The target is a SnoaL-like domain-containing protein.

Target sequence: MKLTRNEIKQLLRGWNHAWARHDLDMVMTFFHDDIFFENWTGACIKGVKALRKAWEPWFINHGNFRFLEQETFIDEQHQKVLYRWVLEWPSTEPGFEDKQEIRKGVDVIHFQDGKIINKLTYTKTTIEIDDKRLPLHL

Starting binder sequence: SKKETYAQVQELGRQFRLQVAEILENNSSKAEIRRLGKKAYRKYRKKAKEVLEKNGIDAEEVDLDFAVQILFQSRYLQDFKD

Computed backbone of the complex, before any changes:
């Protein structure tokens, strides 16, 4: 029912592996059926079925995204994780096409019954392309 | 196929980003940039919906705004969506 700290560490390794393989079927196995996902834009998706449909276009044409774990804080008692990441992918900015784009963010992750039931995503309001920093807003 | 369909939506995203770049180049007012960008977003979102439907993907089953957000990959998308 509750995960130990070591079980959470193992789960997160499998989580990272699933994302690195761009395997949506494997990624979806980590979620509780009642998953609540909030993207860094504030858009929300509820439920495993809805989340799979929302992410499917991205995973089919994923552009070779890479999520790199930077730092993880585990609260075993409350079954929560703060997961700091870097996202690397080919940029689509006009004038910077195919240059490496870097985004930085965190996920607040809650576990229930050994599954991720909340995934709350936050990002910096800037991105990096080559050695330039660009805003994610006007 | 789904892969080909989503690639067509990504191409619409490329066209949208080029239109936004032109809007930014030709305008200095943030208010006007937002107005033109929102108009451009609505145009390409509608085109994306049409591509999905023409290829048998029910746009009501797919969260269109979320799919557009991911597939268009625009820095300013949050400024231009309604």
């Amino acid at each position: 029912m509750k995960l130990t700290r070591n079980e959470i560490k193992q789960l997160l390794r499998g989580w990272n592996h699933a994302w690195a393989r761009h395997d949506l079927d494997m990624v979806m196995t980590f979620f509780h059926d009642d998953i609540f996902f909030e993207n860094w834009t504030g858009a929300c998706i509820k439920g495993v079925k809805a989340l799979r449909k929302a992410w499917e276009p991205w995973f089919i044409n994923h552009g070779n995204f890479r999520f790199l774990e930077q730092e993880t804080f585990i609260d075993e008692q409350h079954q929560k994780v703060l997961y700091r990441w870097v996202l690397e992918w080919p940029s689509t900015e006009p004038g910077f096409e195919d240059k490496q784009e870097i985004r930085k963010g965190v996920d607040v992750i809650h576990f229930q019954d050994g599954k991720i039931i909340n995934k709350l995503t936050y990002t910096k309001t800037t991105i990096e392309i080559d050695d330039k920093r660009l805003p994610l807003h006007l | 196929s789904k892969k080909e369909t989503y690639a067509q939506v990504q191409e619409l995203g490329r066209q949208f980003r080029l239109q936004v770049a032109e809007i930014l180049e030709n305008n200095s007012s943030k208010a006007e940039i937002r107005r033109l960008g929102k108009k451009a977003y609505r145009k390409y979102r509608k085109k994306a919906k049409e591509v999905l439907e023409k290829n048998g993907i029910d746009a009501e089953e797919v969260d269109l705004d979320f799919a557009v957000q991911i597939l268009f990959q625009s820095r300013y998308l949050q400024d231009f969506k309604d």

All structures and outcomes here are computed predictions, and none has been checked by experiment.

Is predicted binding gained or reduced with the binder mutations E61D and R75Y? E61, in helix 3, forms a salt bridge with target K53. Loop residue R75 forms another with target E93, lies against I127, L134 and L136, and hydrogen-bonds to the P135 backbone.

Result: Greatly reduced, so the starting design remains our baseline. The binder can no longer be placed reliably. Tyrosine lacks arginine's charge and aspartate has less reach than glutamate, so either salt bridge may suffer.

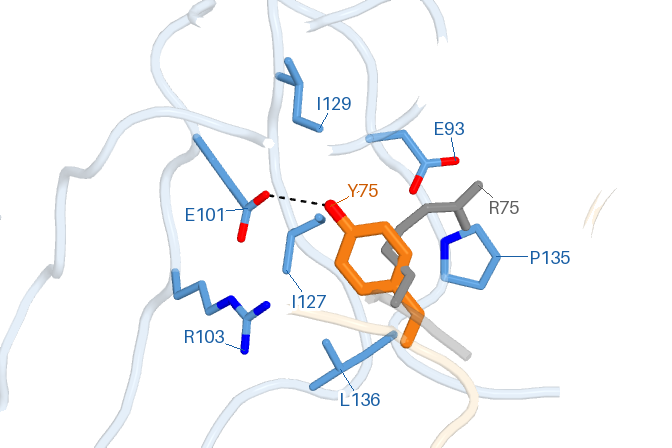
R75Y, with the old side chain gray, the new one orange, and target residues including E93, I127 and L136 blue. Only one of the repeated predictions is pictured each time, with dashes for its possible hydrogen bonds; some don't hold up in repeat predictions, and the text doesn't count them.

What happens to binding in the K2Y, Y6W design? Both positions are in helix 1. K2 pairs with target E56 and touches I60, while Y6 hydrogen-bonds to target E56 and rests on P57 and I60.

Result: It is predicted to stay put, and the baseline stands. W6 keeps only target P57, but Y2 hydrogen-bonds to target E56 and touches I60, perhaps compensating.

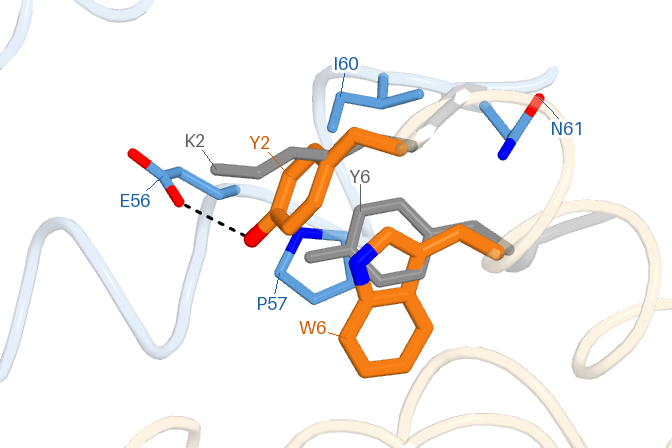
K2Y and Y6W beside target E56, P57 and I60.

Is the D58E, Q78L design predicted to bind more strongly? Loop residue D58 has no lasting contact with the target, and Q78, in helix 4, touches target T41.

Result: Yes, it appears stronger in the model and becomes the baseline. E58 still has no steady partner, while L78 reaches target W40 as well as T41. Leucine against an aromatic ring may help, though neither mutation is tested alone.

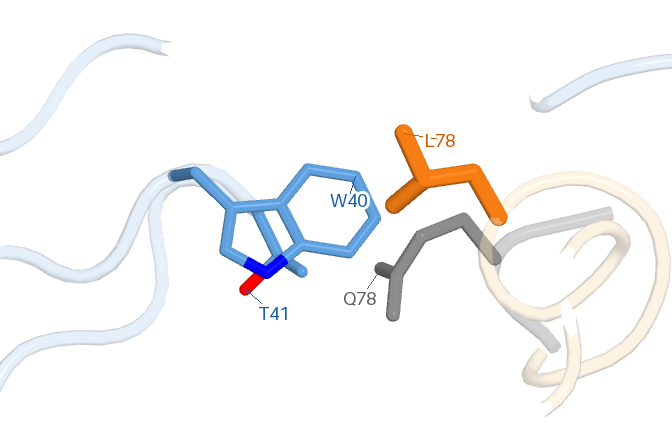
Q78L beside target W40 and T41.

Should we consider K3R with R75W a downgrade? K3, in helix 1, touches target I60 and bonds through its backbone to N61. R75 holds target E93 and the nonpolar residues nearby.

Result: Yes, a large predicted downgrade, and it is dropped. No dependable complex emerges. Again an aromatic ring replaces a charge suited to target E93, although K3R may share the blame.

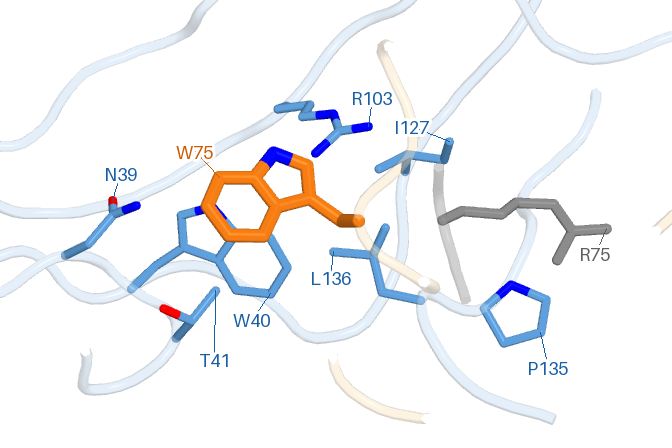
R75W overlaid on the earlier pose, near target W40, I127 and L136.

Do I33F and L77T bring a gain or a reduction in binding? I33, in helix 2, leans on target L138, and L77, in helix 4, just grazes target T41.

Result: A large predicted reduction, so neither is kept. F33 still meets target L138, and T77 has no stable contact. Binder L78, D79 and F80 lose their packing against target W40, H137 and L138 respectively, suggesting that helix 4 is disturbed.

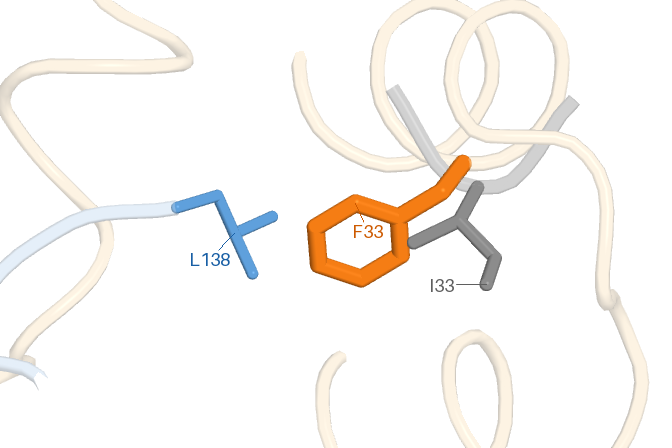
I33F beside target L138.

What happens to binding with R75P and D79V? R75 supplies the loop's salt bridge to target E93. D79, in helix 4, touches target H137 and L138 and hydrogen-bonds to the latter's backbone.

Result: It is expected to fall sharply, and the baseline holds. The model finds no convincing arrangement for the pair. Neither new side chain can make the old polar bonds, and proline may also distort the loop.

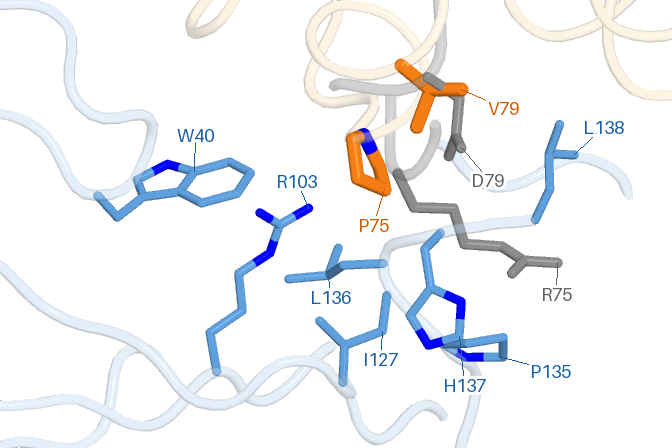
R75P and D79V overlaid on the earlier pose, near target I127, H137 and L138.

Is the Y6H, Q73Y design predicted to bind more strongly? Y6 spans target E56, P57 and I60, while loop residue Q73 lies against target W89.

Result: No, it is predicted to be far weaker and is set aside. Its position is too uncertain to read contacts from. Histidine may cover less surface at 6, or tyrosine may crowd the loop.

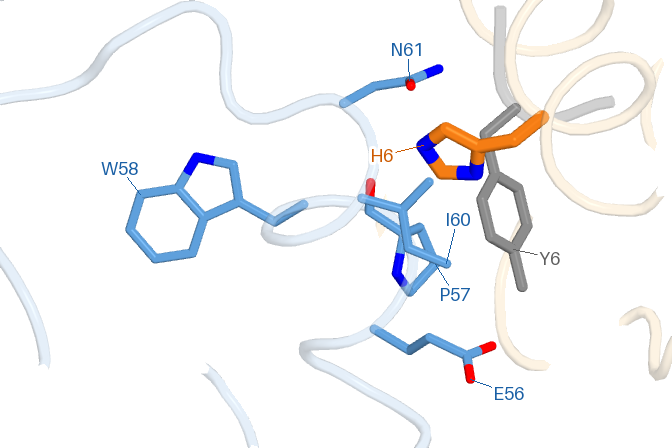
Y6H overlaid on the earlier pose, near target E56, P57 and I60.

Would Y6L with V62S be a downgrade from the baseline? Y6 offers target E56 a hydrogen bond and covers P57 and I60. V62, in helix 3, only brushes target K53 and P57.

Result: Yes, a predicted downgrade, so we leave it. L6 retains only target P57, and S62 skims target C44. Despite gains elsewhere, binder K3 and Q10 lose contacts with target N61, so helix 1 may sit less well without a large ring at 6.

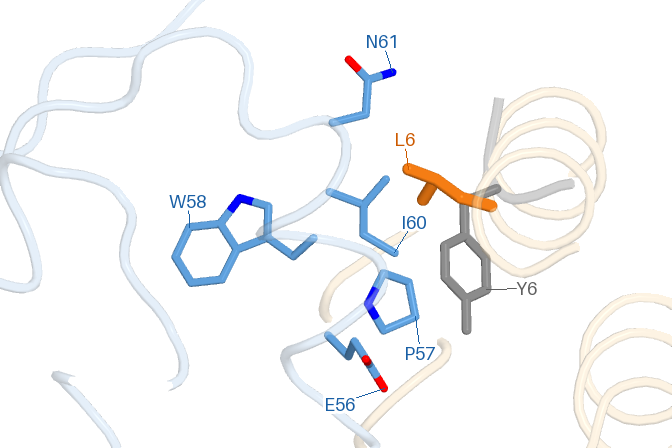
Y6L beside target E56, P57, I60 and N61.

Is binding gained or reduced with Q73V and L78I? In the loop Q73 touches target W89, and in helix 4 L78 touches target W40 and T41.

Result: Heavily reduced in the prediction, with no trustworthy placement, so the baseline stays. Both new side chains branch next to the backbone, which might strain the loop or the helix.

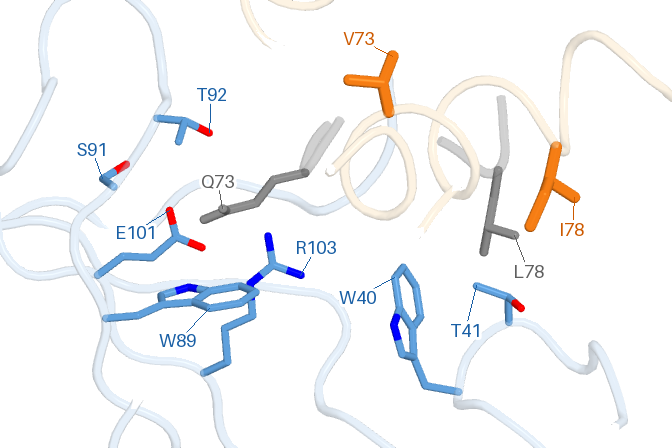
Q73V and L78I overlaid on the earlier pose, near target W40, T41 and W89.

What happens to binding in the D63F, Y76F design? D63, in helix 3, touches target A54, and loop residue Y76 rests against target H137 and L138.

Result: It is predicted to go up, and both mutations join the baseline. F63 spreads across target K53, A54 and P57, while F76 keeps tyrosine's partners. The backbone of binder E58 also bonds to target K53. A ring plausibly suits alanine, proline and lysine's carbon chain better than a carboxylate does, although Y76F may contribute.

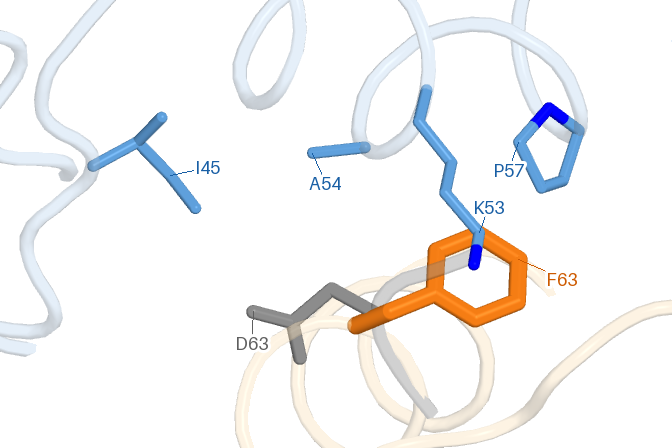
D63F beside target K53, A54 and P57.

Are F63A and F80V predicted to strengthen binding? F63 covers target K53, A54 and P57, and F80, in helix 4, presses on target L138.

Result: No, modelled binding is much weaker, and both phenylalanines stay. A63 hardly reaches target A50 and A54, and V80 makes no sustained contact. Binder F66 also loses target A43 and C44. The smaller side chains probably bury too little surface at one or both sites.

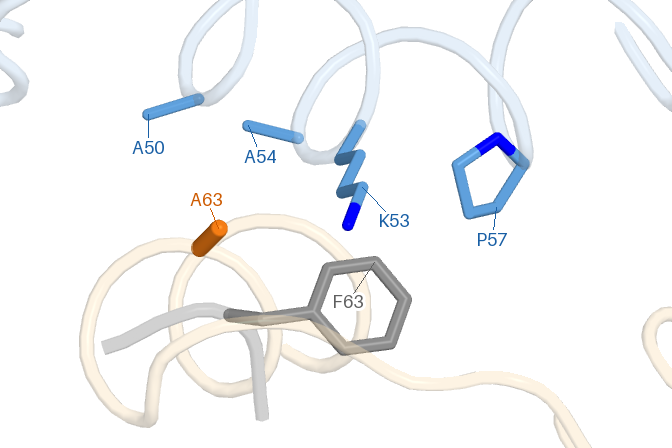
F63A beside target A50, K53, A54 and P57.

Should L24F with Q73L count as a downgrade? L24, in helix 1, lightly contacts target L138. Q73 now touches target W89 and T92, bonding to T92 through its own backbone.

Result: No, it is predicted to be a lateral move and is not adopted. F24 settles against target L138, and L73 keeps target W89 and the backbone bond. That bond needs no particular side chain, so leucine may simply fit where tyrosine or valine might not.

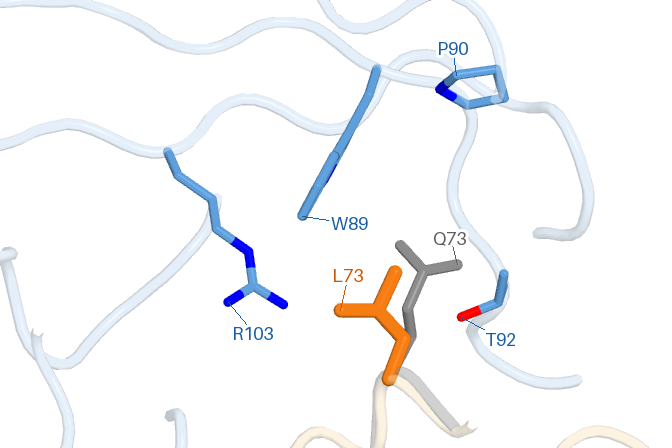
Q73L beside target W89 and T92.

Is binding gained or reduced with Q69M and D79E? Q69, in helix 3, hydrogen-bonds to target N39 and T41 and touches W40. D79 holds target H137 and L138.

Result: Neither; predicted binding is about the same, and the baseline stands. M69 lies against target N39 and T41, perhaps offsetting lost hydrogen bonds with packing. E79 preserves aspartate's charge and contacts.

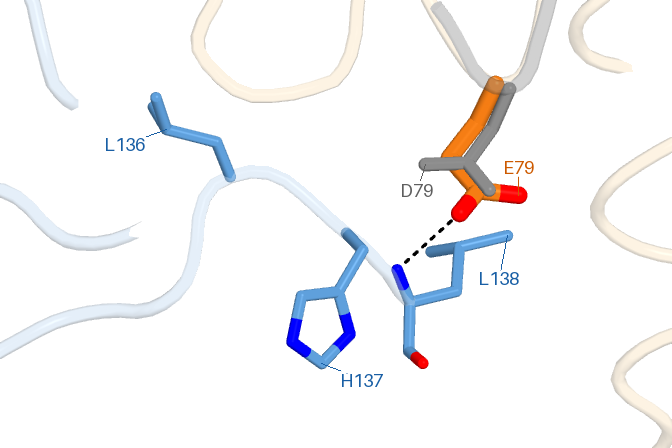
D79E beside target H137 and L138.

What becomes of binding with K3N and I70S? K3 touches target I60, and I70, in helix 3, sits against target W58.

Result: It is expected to hold level, and neither mutation is kept. N3 scarcely reaches target I60, while S70 still meets target W58. New contacts, including binder A21 with target P94, may balance the losses.

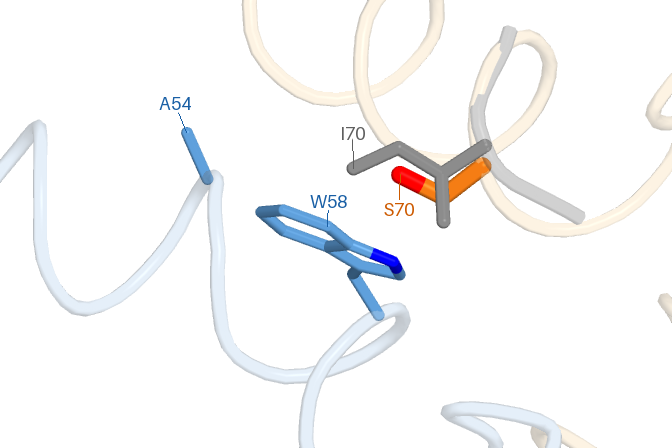
I70S beside target A54 and W58.

Is the E58D, D79E design predicted to bind more strongly? The backbone of loop residue E58 bonds to target K53. D79 touches target H137 and L138, bonding to the L138 backbone.

Result: No, it appears comparable in the model, and the baseline remains. Both acids keep their contacts, which suggests that their exact length matters little here.

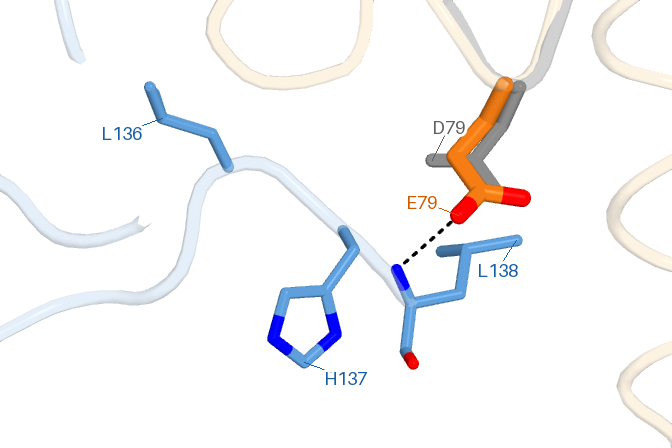
D79E near target L136, H137 and L138.

Is R17K with I70F a step down from the baseline? R17, in helix 1, touches target T92 and P94 and hydrogen-bonds to the T92 backbone. I70 contacts target W58.

Result: No, the prediction is essentially a step sideways, so we keep the baseline. K17 adds a bond to the target T92 side chain, and F70 adds target W55. Binder Q73 lets go of target T92, however, possibly cancelling the gains.

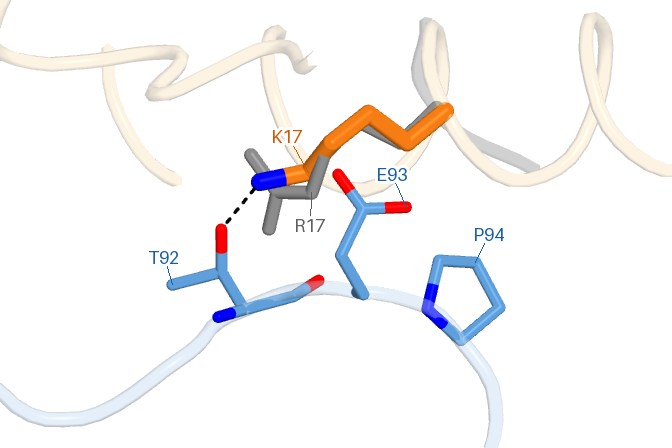
R17K beside target T92, E93 and P94.

What happens to binding with F76E and L78Q? In the loop F76 touches target H137 and L138, while L78, in helix 4, now touches only target T41.

Result: It is predicted to stay put, and the baseline is unchanged. E76 keeps target L138 but sits near the like charge of target E93, and Q78 keeps target T41. A new salt bridge from binder E60 to target K53 may compensate, though the contacts do not fully explain this tolerance.

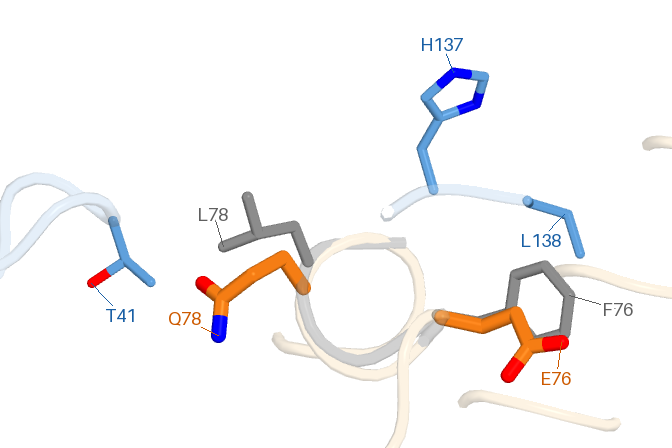
F76E and L78Q beside target T41, H137 and L138.

The best design carries D58E, D63F, Y76F and Q78L, and is predicted to bind far better than the start.

Final binder sequence: SKKETYAQVQELGRQFRLQVAEILENNSSKAEIRRLGKKAYRKYRKKAKEVLEKNGIEAEEVFLDFAVQILFQSRFLLDFKD

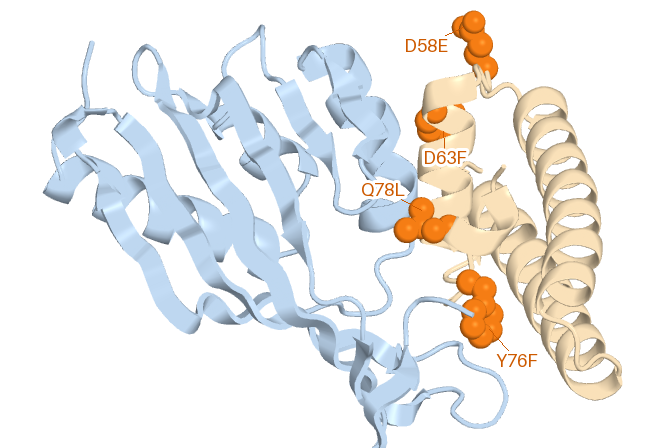
The final complex, with the target pale blue, the binder pale orange and the mutated side chains as orange spheres.

So what does this target want? The predictions favor nonpolar cover from helix 3, with F63 over target K53, A54 and P57. Binder F66, never mutated here, lies against target F37, I45 and their neighbors. They also favor arginine at 75, whose charge suits target E93 and whose long chain lies among I127, L134 and L136. A large aromatic at 6 appears to suit target P57, while I33, F80 and an acid at 79 surround target L138.

Binder positions 17, 58, 69, 70 and 76 look more forgiving, and glutamine or leucine can serve at 73 and 78. The predictions argue against replacing R75, shrinking the rings at 6, 63 and 80, or using the pairs I33F with L77T and Q73V with L78I. Tyrosine at 73 and valine at 79 are also suspect. Because every design changes two residues, each preference for a single position remains an inference.